# A nanobody against a 4Fe-4S ferredoxin-type domain-containing protein

The starting design is a nanobody that rests its three CDR loops and part of its framework against a helix, a short strand and nearby loops of its target, a 4Fe-4S ferredoxin-type domain-containing protein from an Anaerolineae bacterium. All structures and outcomes here come from computation, and none has been measured.

Target sequence: MAKRRGLVVNLERCTGCFACEVACKQEHNLPEGEKWIHVETLGPYEVNGELAMDFVPLATDKCDFCKSRVAAGREPFCVETCPTQALALHDEEQILCLLRTGPRIQICKMGD

Starting nanobody: EVQLVESGGGLVQAGGSLRLSCVASGIIDDYSFLAWYRQPPGNERDWVATIYRDREFYADSVKGRFTVSRDNAKNTLYLQMNSLEPEDTATYYCWDEGYNIWGQGTLVTVSS

Co-folded model of the target and the binder:
Amino acid sequence: MAKRRGLVVNLERCTGCFACEVACKQEHNLPEGEKWIHVETLGPYEVNGELAMDFVPLATDKCDFCKSRVAAGREPFCVETCPTQALALHDEEQILCLLRTGPRIQICKMGD
Amino acid sequence: EVQLVESGGGLVQAGGSLRLSCVASGIIDDYSFLAWYRQPPGNERDWVATIYRDREFYADSVKGRFTVSRDNAKNTLYLQMNSLEPEDTATYYCWDEGYNIWGQGTLVTVSS
Repeated sequence: MAKRRGLVVNLERCTGCFACEVACKQEHNLPEGEKWIHVETLGPYEVNGELAMDFVPLATDKCDFCKSRVAAGREPFCVETCPTQALALHDEEQILCLLRTGPRIQICKMGD
Repeated sequence: EVQLVESGGGLVQAGGSLRLSCVASGIIDDYSFLAWYRQPPGNERDWVATIYRDREFYADSVKGRFTVSRDNAKNTLYLQMNSLEPEDTATYYCWDEGYNIWGQGTLVTVSS
């Protein structure tokens, strides 16, 4: 059975810069207003009397994990362009490893 | 280009010890997410241990016998393996999640 992969984000590294949206649009030549990955803003919420926010890239069902790039030995363009290495395409074993470190990891999309 | 190189593998008798090293050509610090995996002959790759910030995690099969650590000044990840069993025979790989890179592996053979 082929090993499943997922696009994941380390919320401790993501700054909400939107580079992943731009890269995805550029790679797939998406029409205006169409996004295969979208940065959600969570919050503001209160933590110990201070306001906090999180930024979470989430992929839609149209995301194909940049299969043409990956077939050529490259990373998805959203991953390649991420300036803080917050986004990664990992297999199930790697994702389980990440999840053991706590809730600060979010799965953006799991593949089949 | 960041690279990881494992070393320290070899042939050891059951009950013995080995210390594996993984030297990175890039920077390793406390925020690097670093893991050891192993691939037994004819089997799939299995997670072994992870170090991230001040936390260490271990697969059930190695708890109490293996210790993961790092020396940030030397950009090196270590795996101390004690009380080795024949079932620990595998090629051991290190993984740096942020760069999403693997080393080429070091073979550990545990004879009975």

Numbering is sequential along each chain and follows no antibody scheme. The binder's F33, W47 and F57 cover the target helix around C97, L98, R100 and T101. In CDR3, W95, E97 and N100 gather around target H90, and E97 also pairs with target R13. Binder Y31 makes a backbone hydrogen bond to that arginine, while binder Y52 and R53 engage target E12.

Each mutant is built on the best design so far, the incumbent, and compared with it. Substitutions are always in the binder.

## CDR3 and CDR2 against the target's loops and helix

G98I+Y99L is expected to be a weaker binder. Binder G98 only grazes target R13 and Q85, and Y99 grazes target E75. The mutant cannot be placed reliably; a branched isoleucine may strain a turn that suits glycine, but the two effects are not separated.

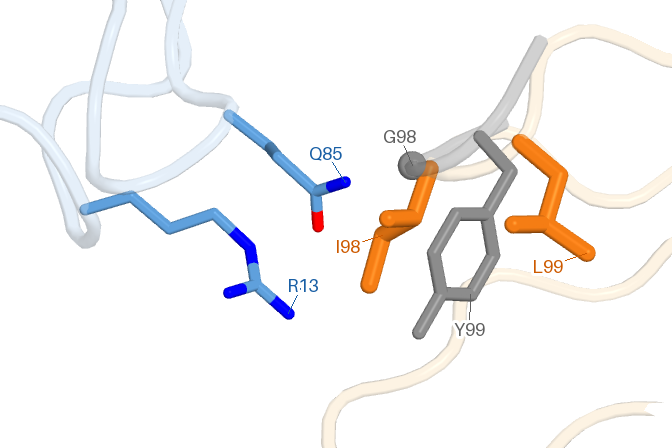
G98I+Y99L near target R13 and Q85, with old side chains gray, new ones orange and target residues blue. Throughout, dashed lines are the polar contacts of just the one model drawn; only those that persist from model to model count as bonds in the text.

Y52K is a predicted loss. The tyrosine hydrogen-bonds to target E12, and although lysine could in principle pair with that acid, no dependable pose emerges. The ring's shape may matter more than a complementary charge.

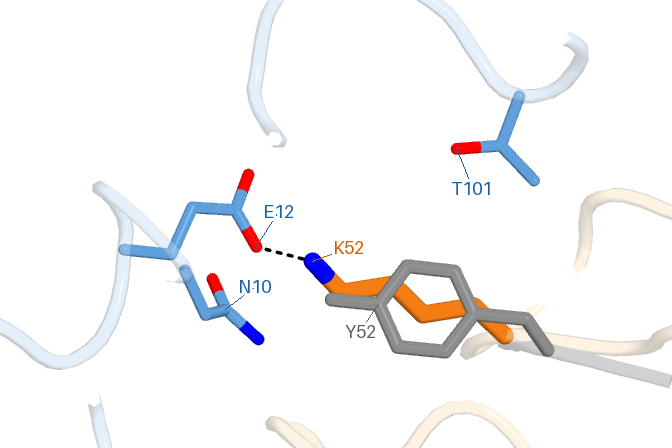
Y52K beside target N10, E12 and T101.

The calculation disfavors F57I+N100G. It removes a ring lying against target T101 and an amide bonded to target H90. With the new arrangement uncertain, either removal could be responsible.

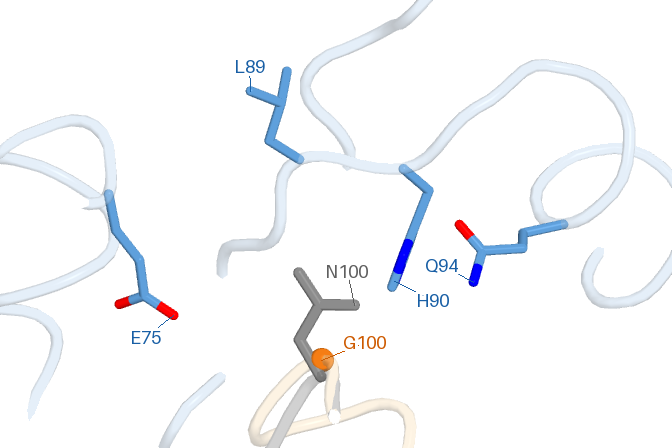
N100G with target E75, L89, H90 and Q94.

## CDR1 and its CDR3 neighbors

A35W is expected to reduce affinity. The alanine just reaches target C97, and the mutant has no clear docking position. Tryptophan is probably too bulky for the space beside the helix.

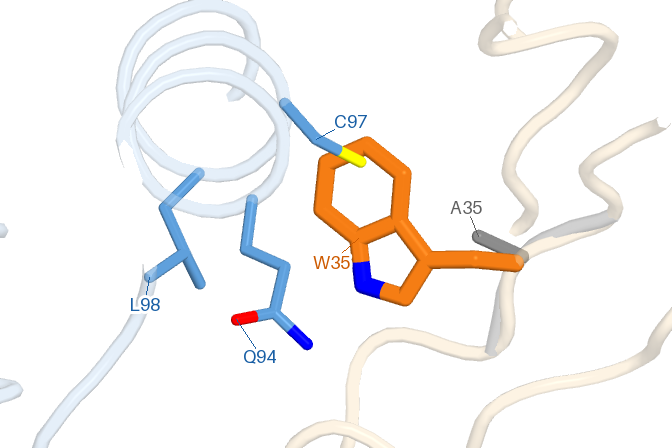
A35W laid onto the earlier pose, with target Q94, C97 and L98.

Y31R+Y99D leaves predicted binding about the same, so the incumbent stays. Binder R31 keeps the backbone hydrogen bond to target R13, which plausibly depends little on the side chain. D99 exchanges a faint contact with target E75 for a hydrogen bond to target Q85, without net benefit to the pair.

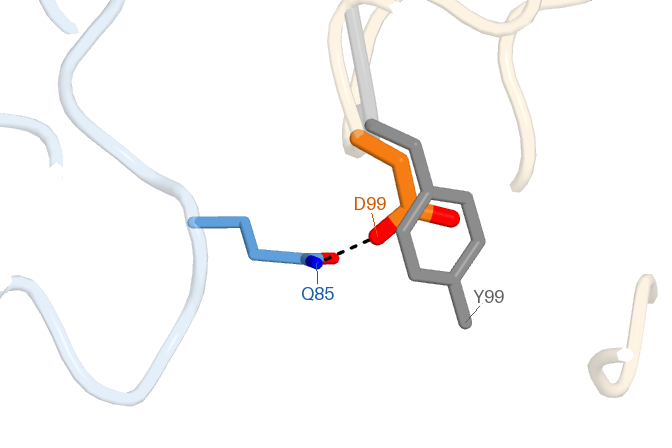
Y99D next to target Q85.

For A35I+E97I, the prediction is a loss. Isoleucine cannot reproduce the glutamate's salt bridge to target R13 or its hydrogen bond to target H90, and binder position 35 again grows beside target C97. Both are plausible costs, though no reliable structure distinguishes them.

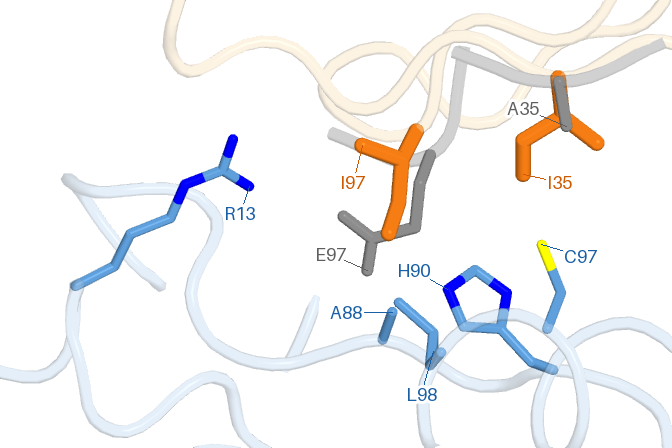
A35I+E97I laid onto the earlier pose, with target R13, A88, H90, C97 and L98.

## Around target E12 and R13

Y52R+G98S is disfavored by the calculation. Another positive residue replaces the tyrosine bonded to target E12, while the glycine near target R13 acquires a side chain. The pose is uncertain, and the result echoes Y52K without isolating either substitution.

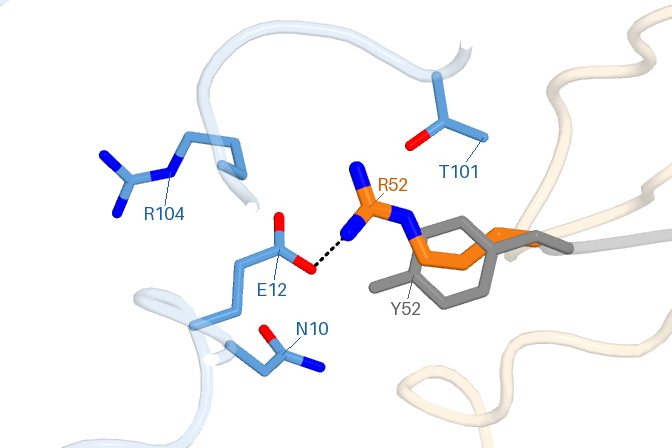
Y52R among target N10, E12, T101 and R104.

G98N alone is expected to weaken binding. Asparagine might offer hydrogen bonds to target R13 or Q85, which glycine scarcely reaches, yet the model finds no convincing placement. Loop shape may count for more here than polar groups.

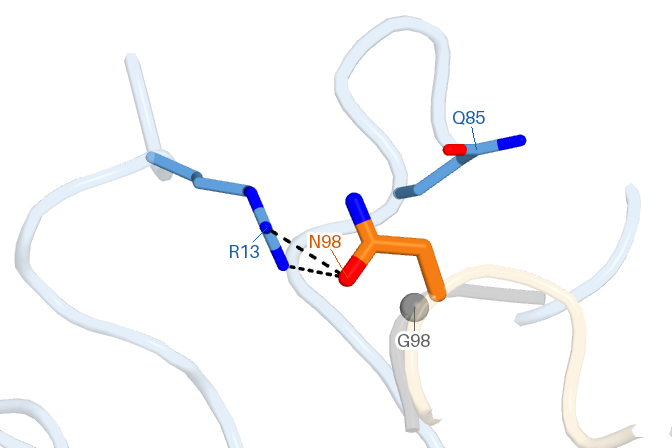
G98N near target R13 and Q85.

R55M brings a predicted loss. The arginine has no persistent partner on the target and the mutant's pose is unresolved, so contacts do not explain this result.

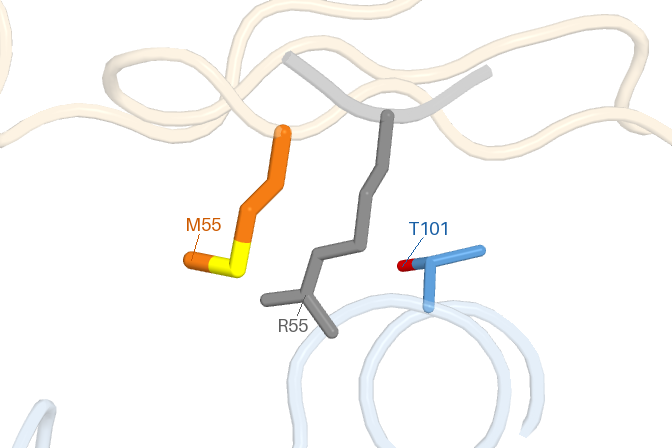
R55M beside target T101.

S32T is expected to enhance affinity and becomes the incumbent. Serine has no lasting contact, whereas threonine brushes target R13; meanwhile binder N100 loses its hydrogen bond to target H90. These changes hardly explain the gain, though the added methyl group might steady CDR1.

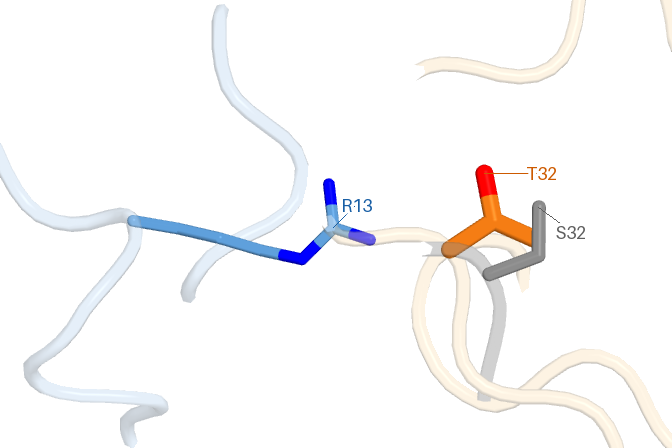
S32T next to target R13.

## CDR3 over the target strand

Y99I+N100D is a large predicted loss against the S32T design. In that incumbent, Y99 rests on target Q85, while N100 lies against target H90 and hydrogen-bonds to target Q94 and the L89 backbone. The mutant has no trustworthy pose. Aspartate lacks the amide's donor and may be repelled by target E75, although the isoleucine could also contribute.

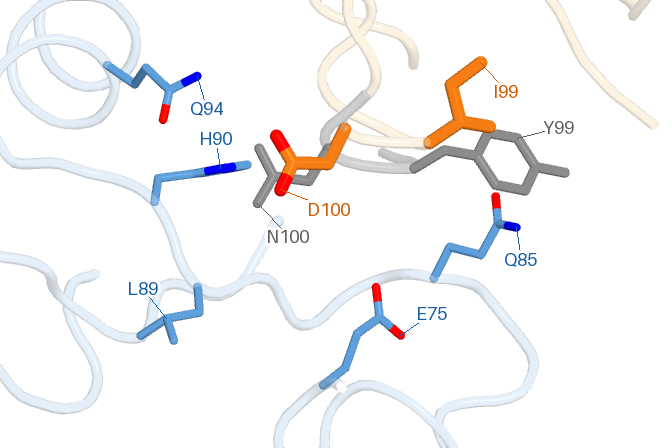
Y99I+N100D with target E75, Q85, L89, H90 and Q94.

W95Y+E97F is expected to be a much weaker binder. Both original residues press against target H90 and L98, and the glutamate also hydrogen-bonds to the histidine. The new rings cannot be located with confidence, but reshaping this patch while removing its polar partner probably spoils the fit.

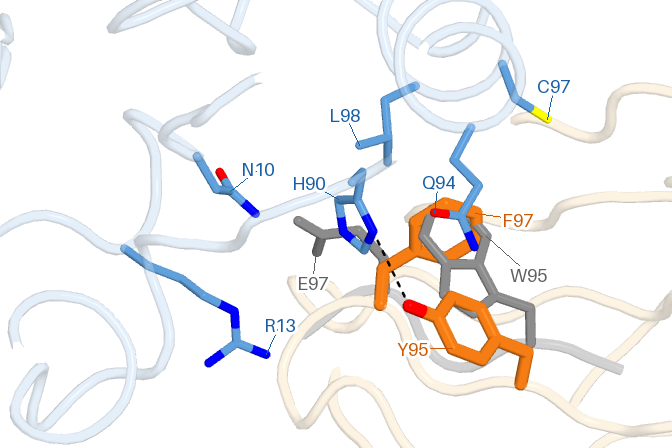
W95Y+E97F with target N10, R13, H90, Q94, C97 and L98.

The calculation strongly disfavors G98P. Glycine only skims target Q85, so there is little direct contact to lose, and the mutant's placement is unclear. Proline restricts the backbone, perhaps in a way this version of the binder cannot accommodate.

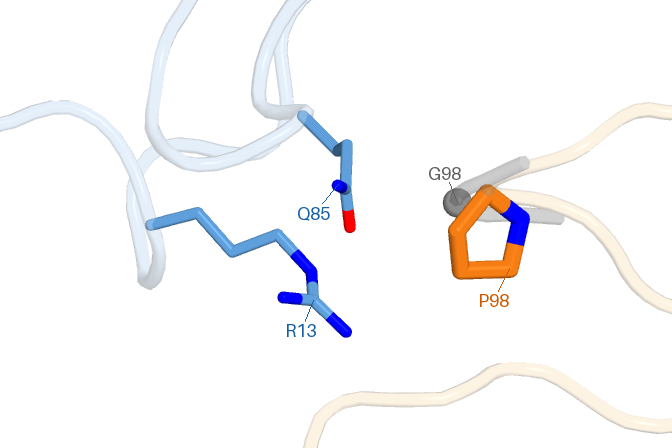
G98P near target R13 and Q85.

## CDR2 at the end of the target helix

F57D is a predicted gain and is carried forward with S32T. Phenylalanine simply leans on target T101; aspartate keeps that contact, hydrogen-bonds to it and forms a salt bridge with target R100. Binder R55 also gains a bond to the T101 backbone, although binder T50 loses its packing there and N100 its bond to target Q94. This polar end of the helix appears to suit a small acid.

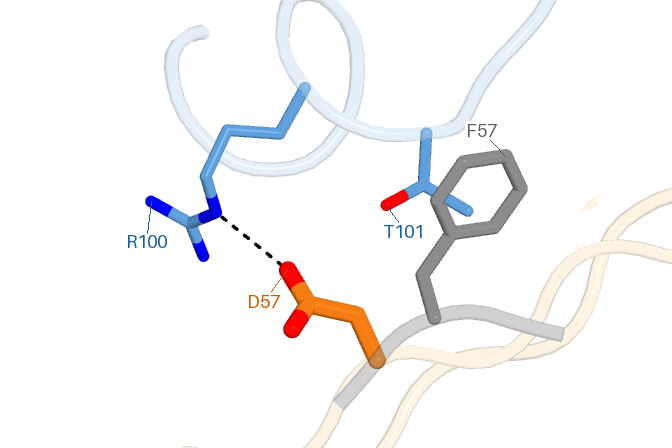
F57D beside target R100 and T101.

D57E+N100H is expected to reduce affinity sharply. Glutamate keeps the charge but may overshoot the aspartate's fit with target R100 and T101, while histidine may crowd target H90, where the asparagine sits. Without a credible pose or separate mutants, neither can be singled out.

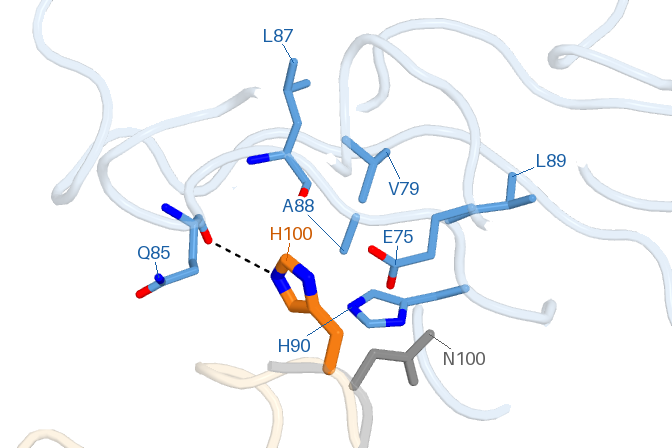
N100H with target E75, V79, Q85, L87, A88, L89 and H90.

## The CDR3 and CDR2 tips

E97R+G98L is heavily disfavored by the calculation. It replaces the glutamate that meets target H90 and L98 and enlarges the glycine near target Q85. The resulting geometry is uncertain, but a positive charge near target R13 and extra bulk in the turn are both plausible penalties.

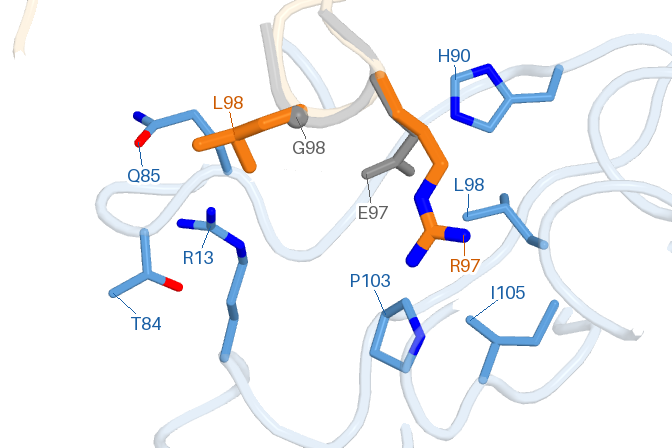
E97R+G98L laid onto the earlier pose, with target residues including R13, Q85, H90 and L98.

G98P+Y99L is expected to be a stronger binder and takes over as incumbent. Where glycine hardly met target Q85, proline now sits against target R13, and leucine inherits the tyrosine's contact with Q85. Elsewhere, binder T50 gains a hydrogen bond to target T101 as D57 loses one. Both substitutions appeared in earlier losing mutants, which suggests that their value depends on the surrounding sequence.

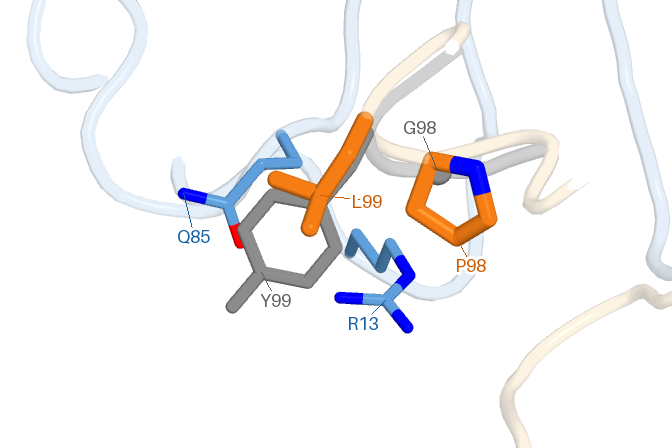
G98P+Y99L with target R13 and Q85.

With R55Y comes a predicted loss. Arginine hydrogen-bonds to the backbone of target T101 and G102, whereas tyrosine lies against target P103. Binder Y31, F33 and W47 pick up packing contacts, but F33 and T50 leave target C97, and T50 loses its bond to T101. The added packing apparently cannot compensate for the weakened hold on the helix end.

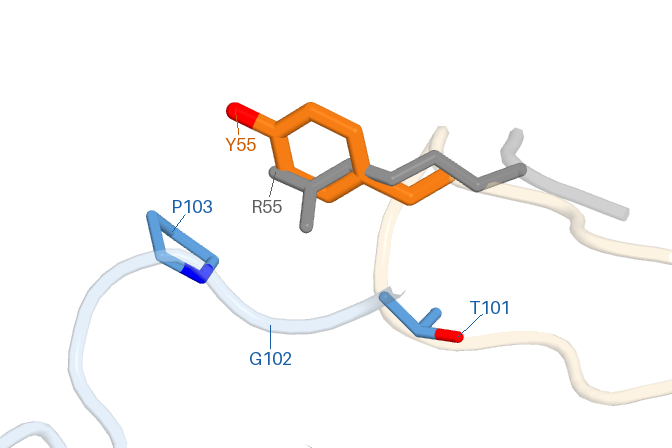
R55Y beside target T101, G102 and P103.

L99Y is expected to reduce affinity greatly, so leucine stays. Both side chains contact target Q85, but with tyrosine, binder N100 trades its hydrogen bond to target E75 for one to the target L89 backbone. That shift does not readily explain so large an effect. The reversion does isolate leucine's contribution and, like G98P alone, suggests that proline followed by tyrosine suits this loop poorly.

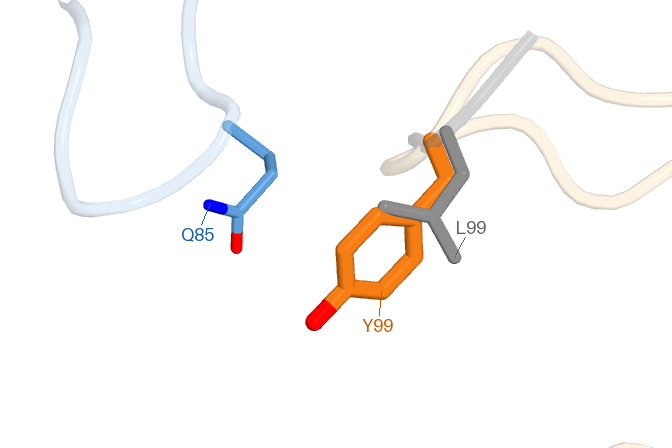
L99Y next to target Q85.

## The whole interface

The best design is S32T+F57D+G98P+Y99L. It is predicted to be a far stronger binder than the starting nanobody, although its modelled interface is only moderately confident.

Final nanobody: EVQLVESGGGLVQAGGSLRLSCVASGIIDDYTFLAWYRQPPGNERDWVATIYRDREDYADSVKGRFTVSRDNAKNTLYLQMNSLEPEDTATYYCWDEPLNIWGQGTLVTVSS

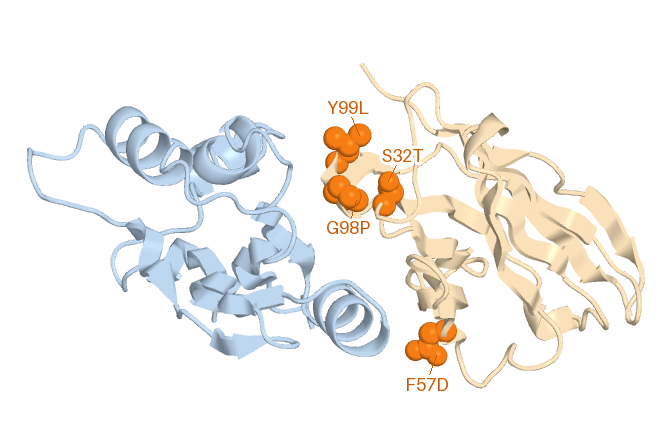
The final complex, with the target pale blue, the binder pale orange and side chains that differ from the start as orange spheres.

Along the target helix, the predictions favor a binder that keeps aromatic F33 and W47 over target C97, though neither was varied, and places polar groups at the helix end. These include a short acid at binder position 57 for target R100, T50 for target T101, and arginine at 55 for the target backbone. Tyrosine at binder position 52 serves target E12, and threonine is preferred to serine at 32.

In CDR3, the predictions favor retaining W95, E97 and N100 around target H90, with proline at 98 and leucine at 99 together covering target R13 and Q85. They argue against bulk at binder position 35, a positive side chain at 52, and proline at 98 beside tyrosine at 99. Replacing binder E97 or N100 also looks unfavorable, although that evidence comes entirely from paired substitutions.